Designing a minibinder against a Cyclic-phosphate processing Receiver domain-containing protein

The target is a Cyclic-phosphate processing Receiver domain-containing protein from the Parcubacteria group.

Target sequence, possibly a single domain of the protein: MKIFLDDQAWGDVREARVPRGWRVAVNFAEFKALIEESYETGDKVEAISFDNDLGEGSGELIEGVEIMKWLSERYPEIFRPEVEITVHSENVEAKRNMLGKIKFWQERVDELIAAKDRPDPWNELKVK

Starting binder sequence: MTEEEKEKIGDEAIDIMFENPELFPTLEDQIIGVLWFVLKMDMLDQYDKMKAKVIKLYKEKEAQ

Co-folded model of the target and the binder:
Amino acid sequence: MKIFLDDQAWGDVREARVPRGWRVAVNFAEFKALIEESYETGDKVEAISFDNDLGEGSGELIEGVEIMKWLSERYPEIFRPEVEITVHSENVEAKRNMLGKIKFWQERVDELIAAKDRPDPWNELKVK
Amino acid sequence: MTEEEKEKIGDEAIDIMFENPELFPTLEDQIIGVLWFVLKMDMLDQYDKMKAKVIKLYKEKEAQ
């Protein structure tokens, strides 16, 4: 499964923006549904291309970097080296920030996987 | 936030970690604790530095 996250990739514009054979998500709800479908059907995620600016088509006013953070927390295994994670945002600063986070998660994917199933110890502190 | 401010915050978190051994009982738990902290605080650029400091302190205590 290859996923293109872009709020402008729908209707007649979809064919011009989205690479052939890619699934489209225009918001967080659709992205989440595609990830869940991948796990339910065994159609493993092979690639994801992120846009950051999802305001007009998303309906949730959530940025692509926040969806990416959700993904790293719930499904860190998607940041394994066999999965191609890219950013197609026109916003240079957002793209740089997202690429930096992708690099962090990819370099530490085994640590993220190990941490996912453990409780957050900082939540147990009384005065912090 | 400045690098100096981030480093101070990271050092304070490490102090708290070693003051609460029941929450961070092993080196593995301490390293996972650093990972959780930088994720929560959006301080990813401090992870390697904090991890190295924790490992150093762990080894110093183990050698006592």
């Amino acid at each position: 499964m290859k996923i293109f996250l872009d709020d402008q990739a729908w209707g007649d514009v979809r064919e011009a923006r989205v690479p052939r054979g890619w699934r489209v998500a225009v918001n967080f709800a659709e992205f989440k549904a595609l990830i869940e479908e991948s796990y339910e059907t065994g159609d493993k995620v092979e690639a994801i291309s992120f846009d950051n600016d999802l305001g007009e088509g998303s309906g949730e006013l959530i940025e692509g970097v926040e969806i990416m953070k959700w993904l790293s927390e719930r499904y860190p295994e998607i940041f394994r080296p066999e999965v191609e994670i890219t950013v197609h945002s026109e916003n240079v600063e957002a793209k740089r920030n997202m690429l930096g986070k992708i690099k962090f998660w990819q370099e530490r994917v085994d640590e993220l996987i190990a941490a996912k199933d453990r409780p957050d110890p900082w939540n147990e502190l009384k005065v912090k | 936030m400045t690098e100096e401010e981030k480093e101070k915050i990271g050092d304070e978190a490490i102090d708290i970690m070693f003051e609460n051994p029941e929450l961070f009982p092993t080196l593995e738990d301490q390293i996972i604790g650093v990972l959780w902290f930088v994720l929560k605080m959006d301080m990813l650029d401090q992870y390697d530095k904090m991890k190295a400091k924790v490992i150093k302190l762990y080894k110093e205590k183990e050698a006592q």

Every structure and every change in binding described here comes from computation, not from experiment.

1. Problem: The starting design is the first baseline. What happens when Lys51, in the binder's third helix, is changed to Arg? Solution: The modelled interaction stays about the same. Lys51 forms a salt bridge with the target's Glu111, whereas Arg keeps the positive charge but finds no lasting partner. That bridge appears to contribute little, and Lys stays.

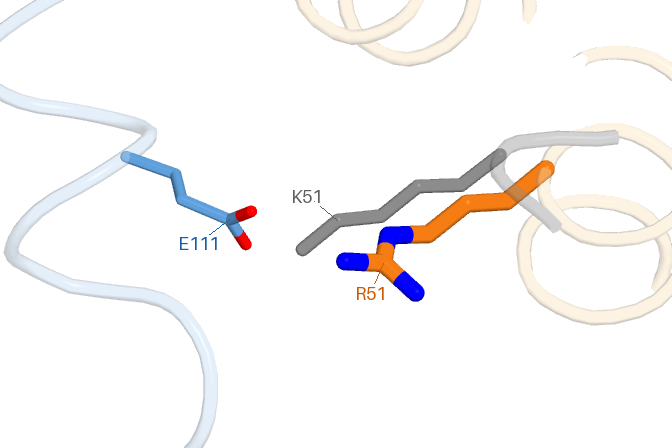
Lys51 to Arg beside the target's Glu111, with the old side chain in gray, the new one in orange and target residues in blue. These views use one predicted model apiece and draw its polar contacts as dashes; some don't hold up in repeat predictions, and the text doesn't count them.

2. Problem: How does the binder fare with Trp36 to Arg, in its second helix? Solution: The change is predicted to be advantageous. Trp lies against the target's Asp120 and Pro121. Arg forms a salt bridge with Asp120, hydrogen bonds to the backbone of Ala115 and Arg118, and rests against Ala115, Asp120 and Trp122. The binder's Lys40 also gains contact with Trp122. A flexible, positive hydrogen bond donor probably suits this acidic loop and its backbone carbonyls better than a bulky ring does. This variant becomes the baseline.

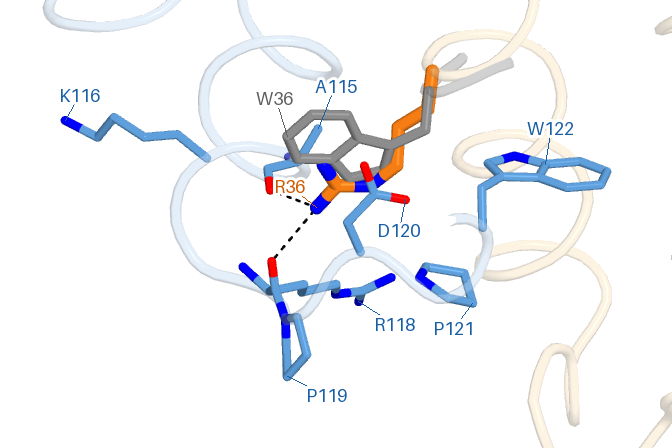
Trp36 to Arg among target residues including Ala115, Arg118, Asp120, Pro121 and Trp122.

3. Problem: What does Lys40 to Arg do, one turn further along the binder's second helix? Solution: By the model, the variant is about as likely to bind as the baseline. Both side chains form a salt bridge with the target's Asp120, lie against Trp122 and hydrogen bond to Asn123. The binder's Phe24 gains contact with the target's Leu125, while Arg36 loses Trp122. Either long, positive residue seems to serve, and Lys is retained.

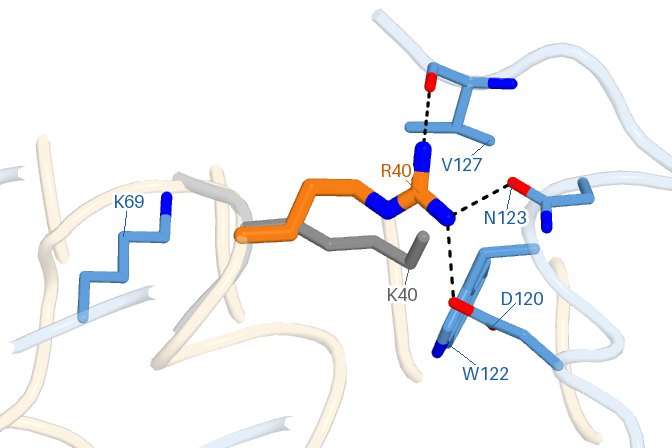
Lys40 to Arg near the target's Asp120, Trp122 and Asn123.

4. Problem: What follows from Asp29 to Asn, early in the binder's second helix? Solution: The change is predicted to be harmless, though it brings no gain. Asp forms a salt bridge with the target's Arg118, which the similarly sized but neutral Asn only grazes. Elsewhere, the binder's Lys51 pairs with the target's Glu111 again. The Arg118 bridge may be dispensable, or the other pairing may offset its loss. The baseline keeps Asp.

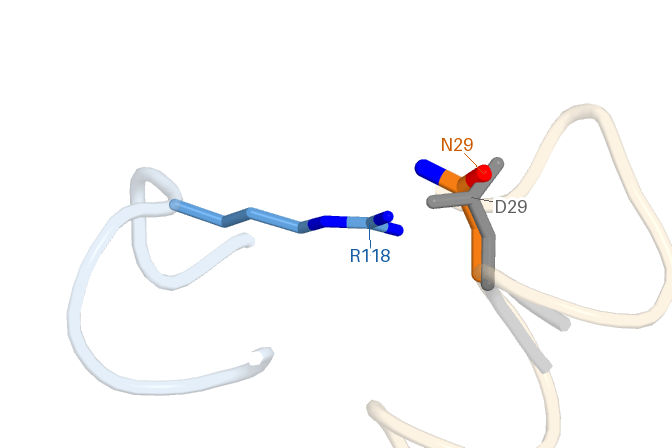
Asp29 to Asn beside the target's Arg118.

5. Problem: Leu23 sits in the loop between the binder's first two helices. What is the effect of changing it to Met? Solution: Predicted binding hardly moves. Leu touches the target's Leu125, and the longer, more flexible Met reaches Pro121 and Glu124 as well. The binder's Ala13 also meets the target's Trp122, and Phe24 meets Leu125. Wider contact here brings no evident benefit, so Leu remains.

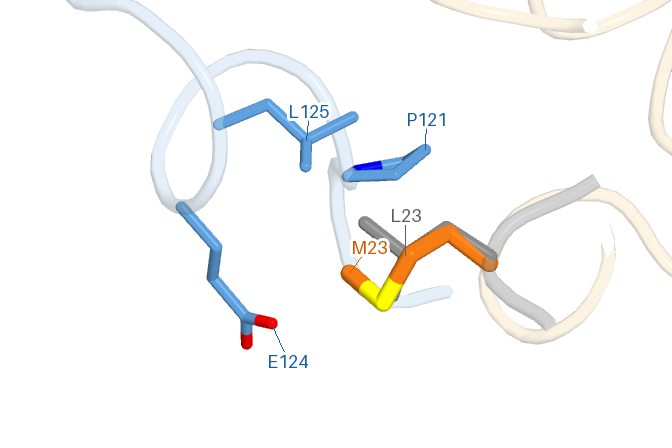
Leu23 to Met with the target's Pro121, Glu124 and Leu125.

6. Problem: How does the model respond to Phe37 to Asn in the binder's second helix? Solution: The change is predicted to be tolerated, without improving on the baseline. The Phe ring rests against the target's Trp122, which the small, polar Asn scarcely reaches. Meanwhile the binder's Ala13 gains contact with Trp122, Phe24 meets the target's Leu125, and Arg36 hydrogen bonds to the backbone of Pro119. These contacts may make up for the missing ring. Phe is kept.

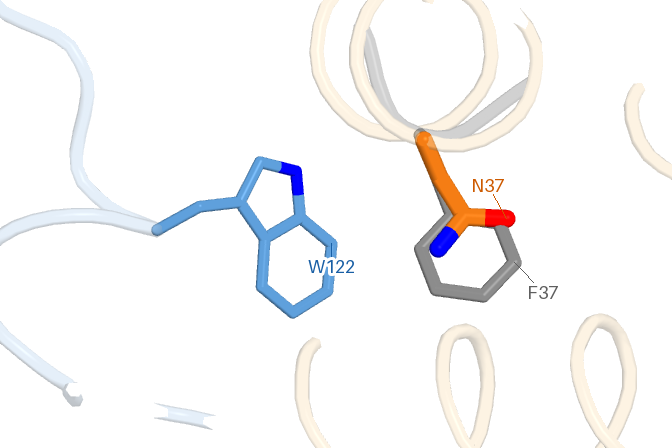
Phe37 to Asn beside the target's Trp122.

7. Problem: What happens if the binder's Lys40 is changed to Leu? Solution: The modelled interaction gets weaker. Leu holds on to none of the target partners of Lys, namely Asp120, Trp122 and Asn123. The binder's Arg36 also loses its salt bridge with Asp120 and its contact with Trp122. Since Arg is tolerated at position 40 and Leu is not, the site probably needs a long side chain with a positive, hydrogen bonding tip. The baseline is unchanged.

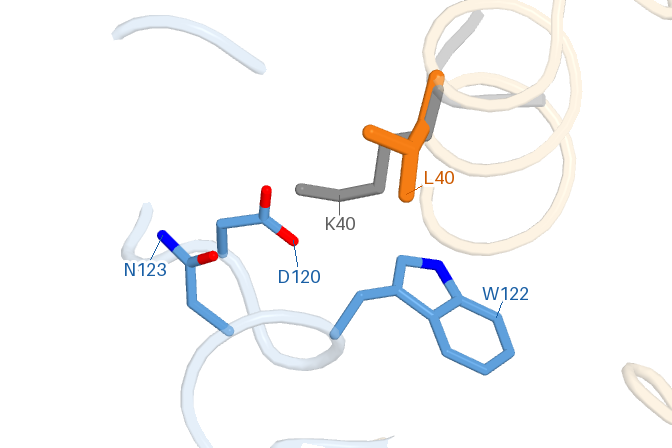
Lys40 to Leu near the target's Asp120, Trp122 and Asn123.

8. Problem: What comes of Leu23 to Arg in the binder's loop? Solution: The variant is neither more nor less likely to bind, by the model. Arg keeps contact with the target's Leu125, lies against Pro121 and hydrogen bonds to the backbone of Pro121 and Asn123. However, the binder's Ile16, Arg36 and Lys40 lose touch with the target's Trp122, while Ala13 gains it and Ile16 and Phe37 reach Val127. Contacts seem to be traded with no net benefit. Leu stays, although Met and Arg both appear acceptable.

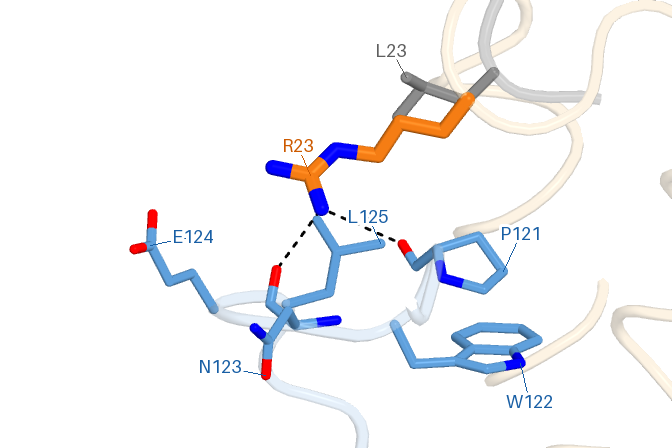
Leu23 to Arg along the target's Pro121, Trp122, Asn123, Glu124 and Leu125.

9. Problem: How does the binder fare with Gln30 to Ala in its second helix, together with Leu44 to Gly in its third? Solution: The pair is predicted to be damaging. Neither Gln nor Ala at position 30 makes lasting contact with the target. Leu44 lies against the target's Lys101 and Phe104, whereas Gly only brushes Phe104, although the binder's Leu39 gains contact with that ring. Gly removes nonpolar surface and tends to loosen helices, which could explain the result, but the changes are not tested separately. Neither is carried forward.

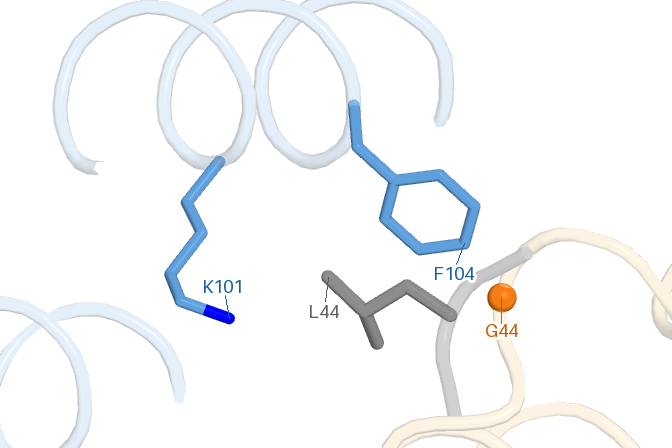
Leu44 to Gly near the target's Lys101 and Phe104.

10. Problem: What does Lys51 to Tyr do in the binder's third helix? Solution: The modelled interaction is essentially unchanged. In the current baseline, Lys only skims the target's Glu111, and the aromatic Tyr makes no persistent contact. Together with the Arg variant, this suggests that position 51 is peripheral. Lys is retained.

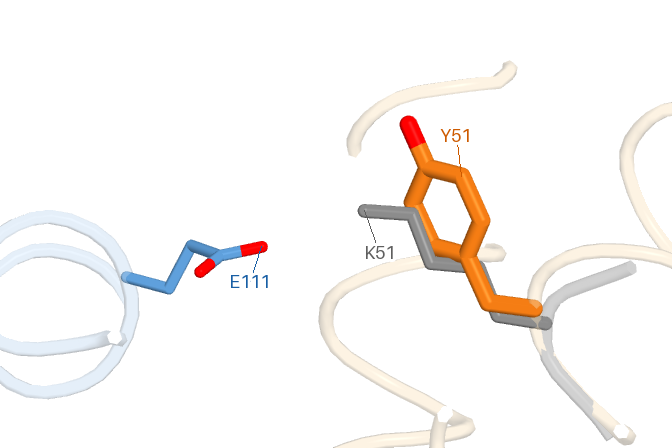
Lys51 to Tyr near the target's Glu111.

11. Problem: What is the effect of Ile16 to Leu in the binder's first helix? Solution: It is predicted to be harmless but no help. Ile touches the target's Trp122, while Leu, which branches further from the backbone, touches Leu125 instead. The binder's Ala13 picks up contact with Trp122, and Lys51 forms its salt bridge with the target's Glu111. One hydrophobic contact apparently substitutes for another, and the baseline keeps Ile.

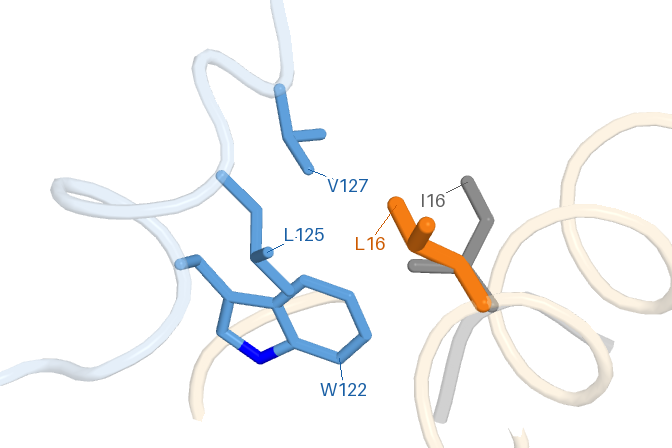
Ile16 to Leu with the target's Trp122, Leu125 and Val127.

12. Problem: What happens with Leu39 to Asn, late in the binder's second helix? Solution: The modelled interaction gets stronger. Leu makes only glancing contact with the target's Lys69, Phe104, Trp105 and Leu112. Asn hydrogen bonds to Ser72 and Trp105, and its backbone bonds to Lys69. The backbone of the binder's Lys40 also bonds to Lys69, and Ala13 meets the target's Trp122. A compact amide, able to donate and accept hydrogen bonds, seems to match these polar groups better than a loosely fitting hydrocarbon. Asn39 joins Arg36 in the new baseline.

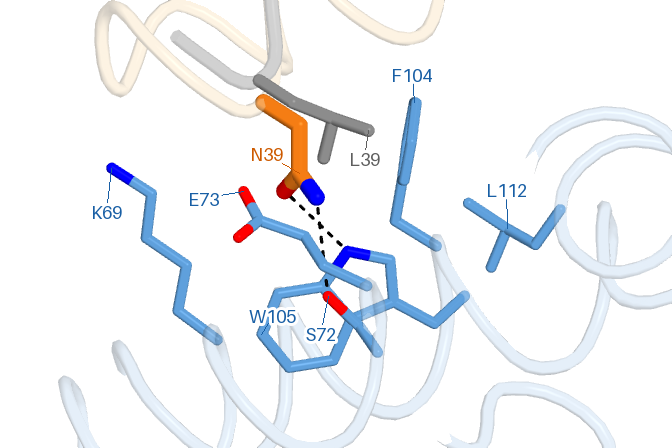
Leu39 to Asn among the target's Lys69, Ser72, Glu73, Phe104, Trp105 and Leu112.

13. Problem: What follows from Leu27 to Lys, near the start of the binder's second helix? Solution: By the model, the variant is less likely to bind. Neither the hydrophobic Leu nor the charged Lys has a lasting contact with the target, so the interface contacts do not explain the result. Leu stays.

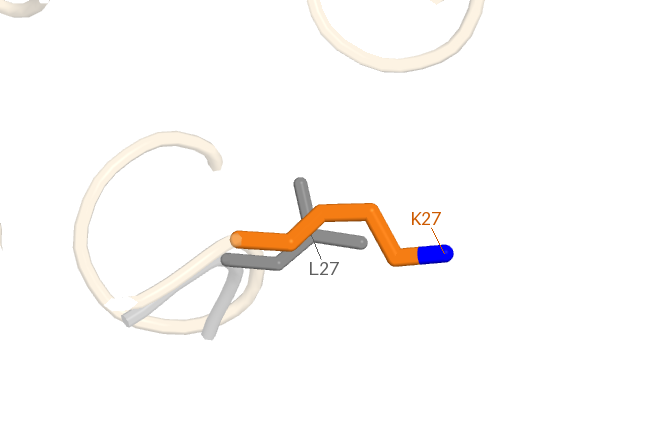
Leu27 to Lys, with no target residue near enough to be shown.

14. Problem: How does Ala13 to Leu, in the binder's first helix, affect the design? Solution: The change is predicted to be harmful. Both residues touch the target's Trp122, but with Leu present the binder's Phe37 no longer does. Arg36 gains a hydrogen bond to the backbone of the target's Pro119, and Tyr47 gains one to Glu111. The larger side chain may crowd the space around Trp122. Losing the Phe37 contact is probably not the whole reason, since Asn is tolerated there. Ala is kept.

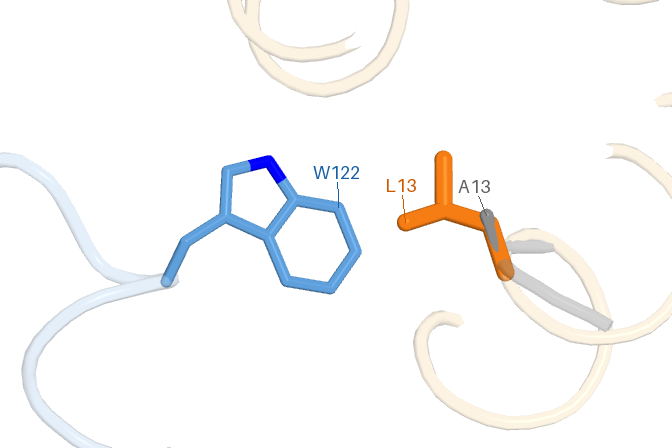
Ala13 to Leu beside the target's Trp122.

15. Problem: What happens when the binder's Arg36 is changed to Tyr? Solution: The modelled interaction weakens. Tyr still hydrogen bonds to the backbone of the target's Ala115 and Arg118, and still lies against Ala115 and Asp120. It trades contact with Trp122 for Pro121, however, and cannot form the salt bridge with Asp120. As both Trp and Tyr fare worse than Arg, positive charge likely matters here beyond the backbone bonds alone. Arg remains in the baseline.

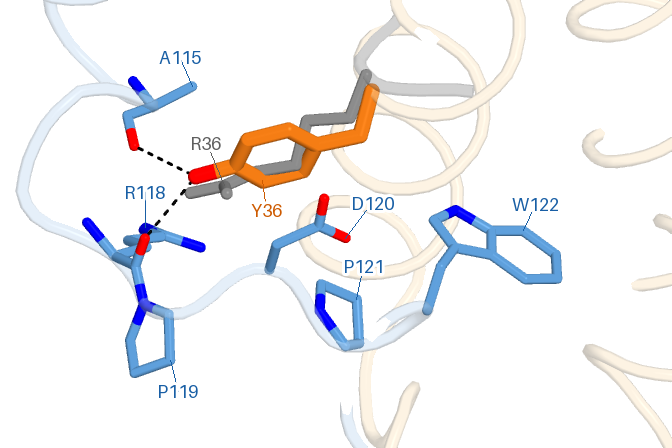
Arg36 to Tyr among target residues including Ala115, Arg118, Asp120, Pro121 and Trp122.

16. Problem: What does Leu35 to Tyr do in the middle of the binder's second helix? Solution: It is predicted to be damaging. Leu sits against the target's Phe104, Glu111 and Leu112, while Tyr exchanges Glu111 for Ala115. The binder's Asn39 loses its hydrogen bonds to the target's Ser72 and Trp105, and Arg36 loses its salt bridge with Asp120. New links from Asn39 to Glu73, and from the binder's Tyr47 and Lys51 to Glu111, apparently do not compensate. The bulky ring probably displaces its polar neighbors, and Leu is retained.

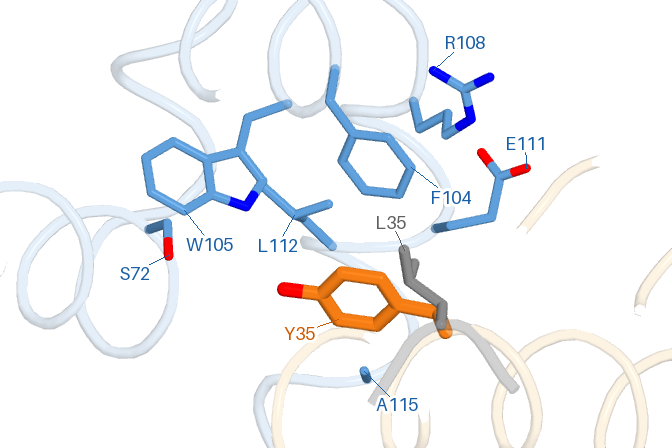
Leu35 to Tyr among target residues including Ser72, Phe104, Trp105, Glu111, Leu112 and Ala115.

17. Problem: How does the binder fare with Ile32 to Val in its second helix, together with Leu44 to Glu in its third? Solution: The pair is predicted to be helpful. The smaller Val keeps the contacts of Ile with the target's Ala115 and Arg118. Glu44 still touches the target's Phe104 and turns a simple contact with Lys101 into a salt bridge. The binder's Arg36 and Asn39 reach the target's Glu73, and Val38 meets Phe104. In exchange, the binder's Glu28 loses its bridge with Arg118, and Leu35 loses Phe104 and Glu111. The new charge pairing is a plausible contributor, but neither change is tested alone. Both enter the baseline.

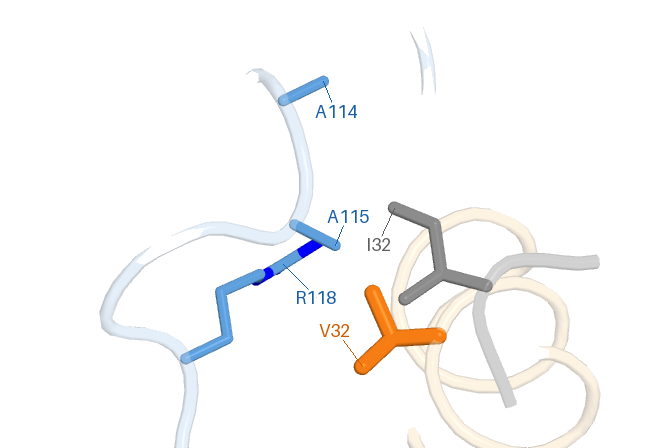
Ile32 to Val near the target's Ala114, Ala115 and Arg118.

The best design overall combines Ile32 to Val, Trp36 to Arg, Leu39 to Asn and Leu44 to Glu. Its modelled interaction is far stronger than that of the starting design, and its interface is predicted with confidence.

Final binder sequence: MTEEEKEKIGDEAIDIMFENPELFPTLEDQIVGVLRFVNKMDMEDQYDKMKAKVIKLYKEKEAQ

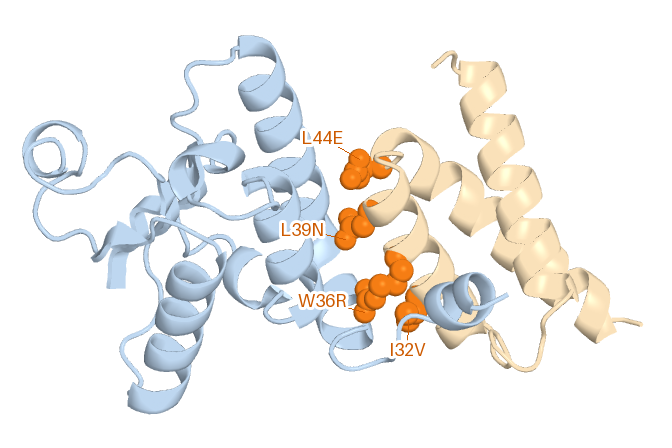
The final complex, with the target in pale blue, the binder in pale orange and side chains that differ from the start as orange spheres.

What does this target want from a binder? The predictions favor well matched polar side chains along the binder's second helix. Position 36 prefers Arg, near the target's Asp120 and the backbone of Ala115. Position 39 prefers a small amide facing Ser72, Glu73 and Trp105, and position 40 calls for Lys or Arg to pair with Asp120.

Hydrophobic contacts surround these residues. The binder's Ala13, Ile16, Met17, Phe24 and Phe37 gather around the target's Trp122, while Val32 meets Ala115 and Leu35 meets Leu112. Further along, the binder's Asp42, Glu44 and Asp48 face the target's positive Lys69, Lys101 and Arg108, and Tyr47 lies against Phe104. Of these acids, only Glu44 is introduced by a change, and its support is shared with Val32. Positions 16, 23, 29, 37 and 51 accept the alternatives tried without predicted gain.

The predictions argue against Trp or Tyr at position 36, Leu at 39 or 40, added bulk at 13 or 35, Lys at 27, and Gly at 44 combined with Ala at 30. Overall, they favor complementary charges and hydrogen bonds over simply placing more side chain against the target.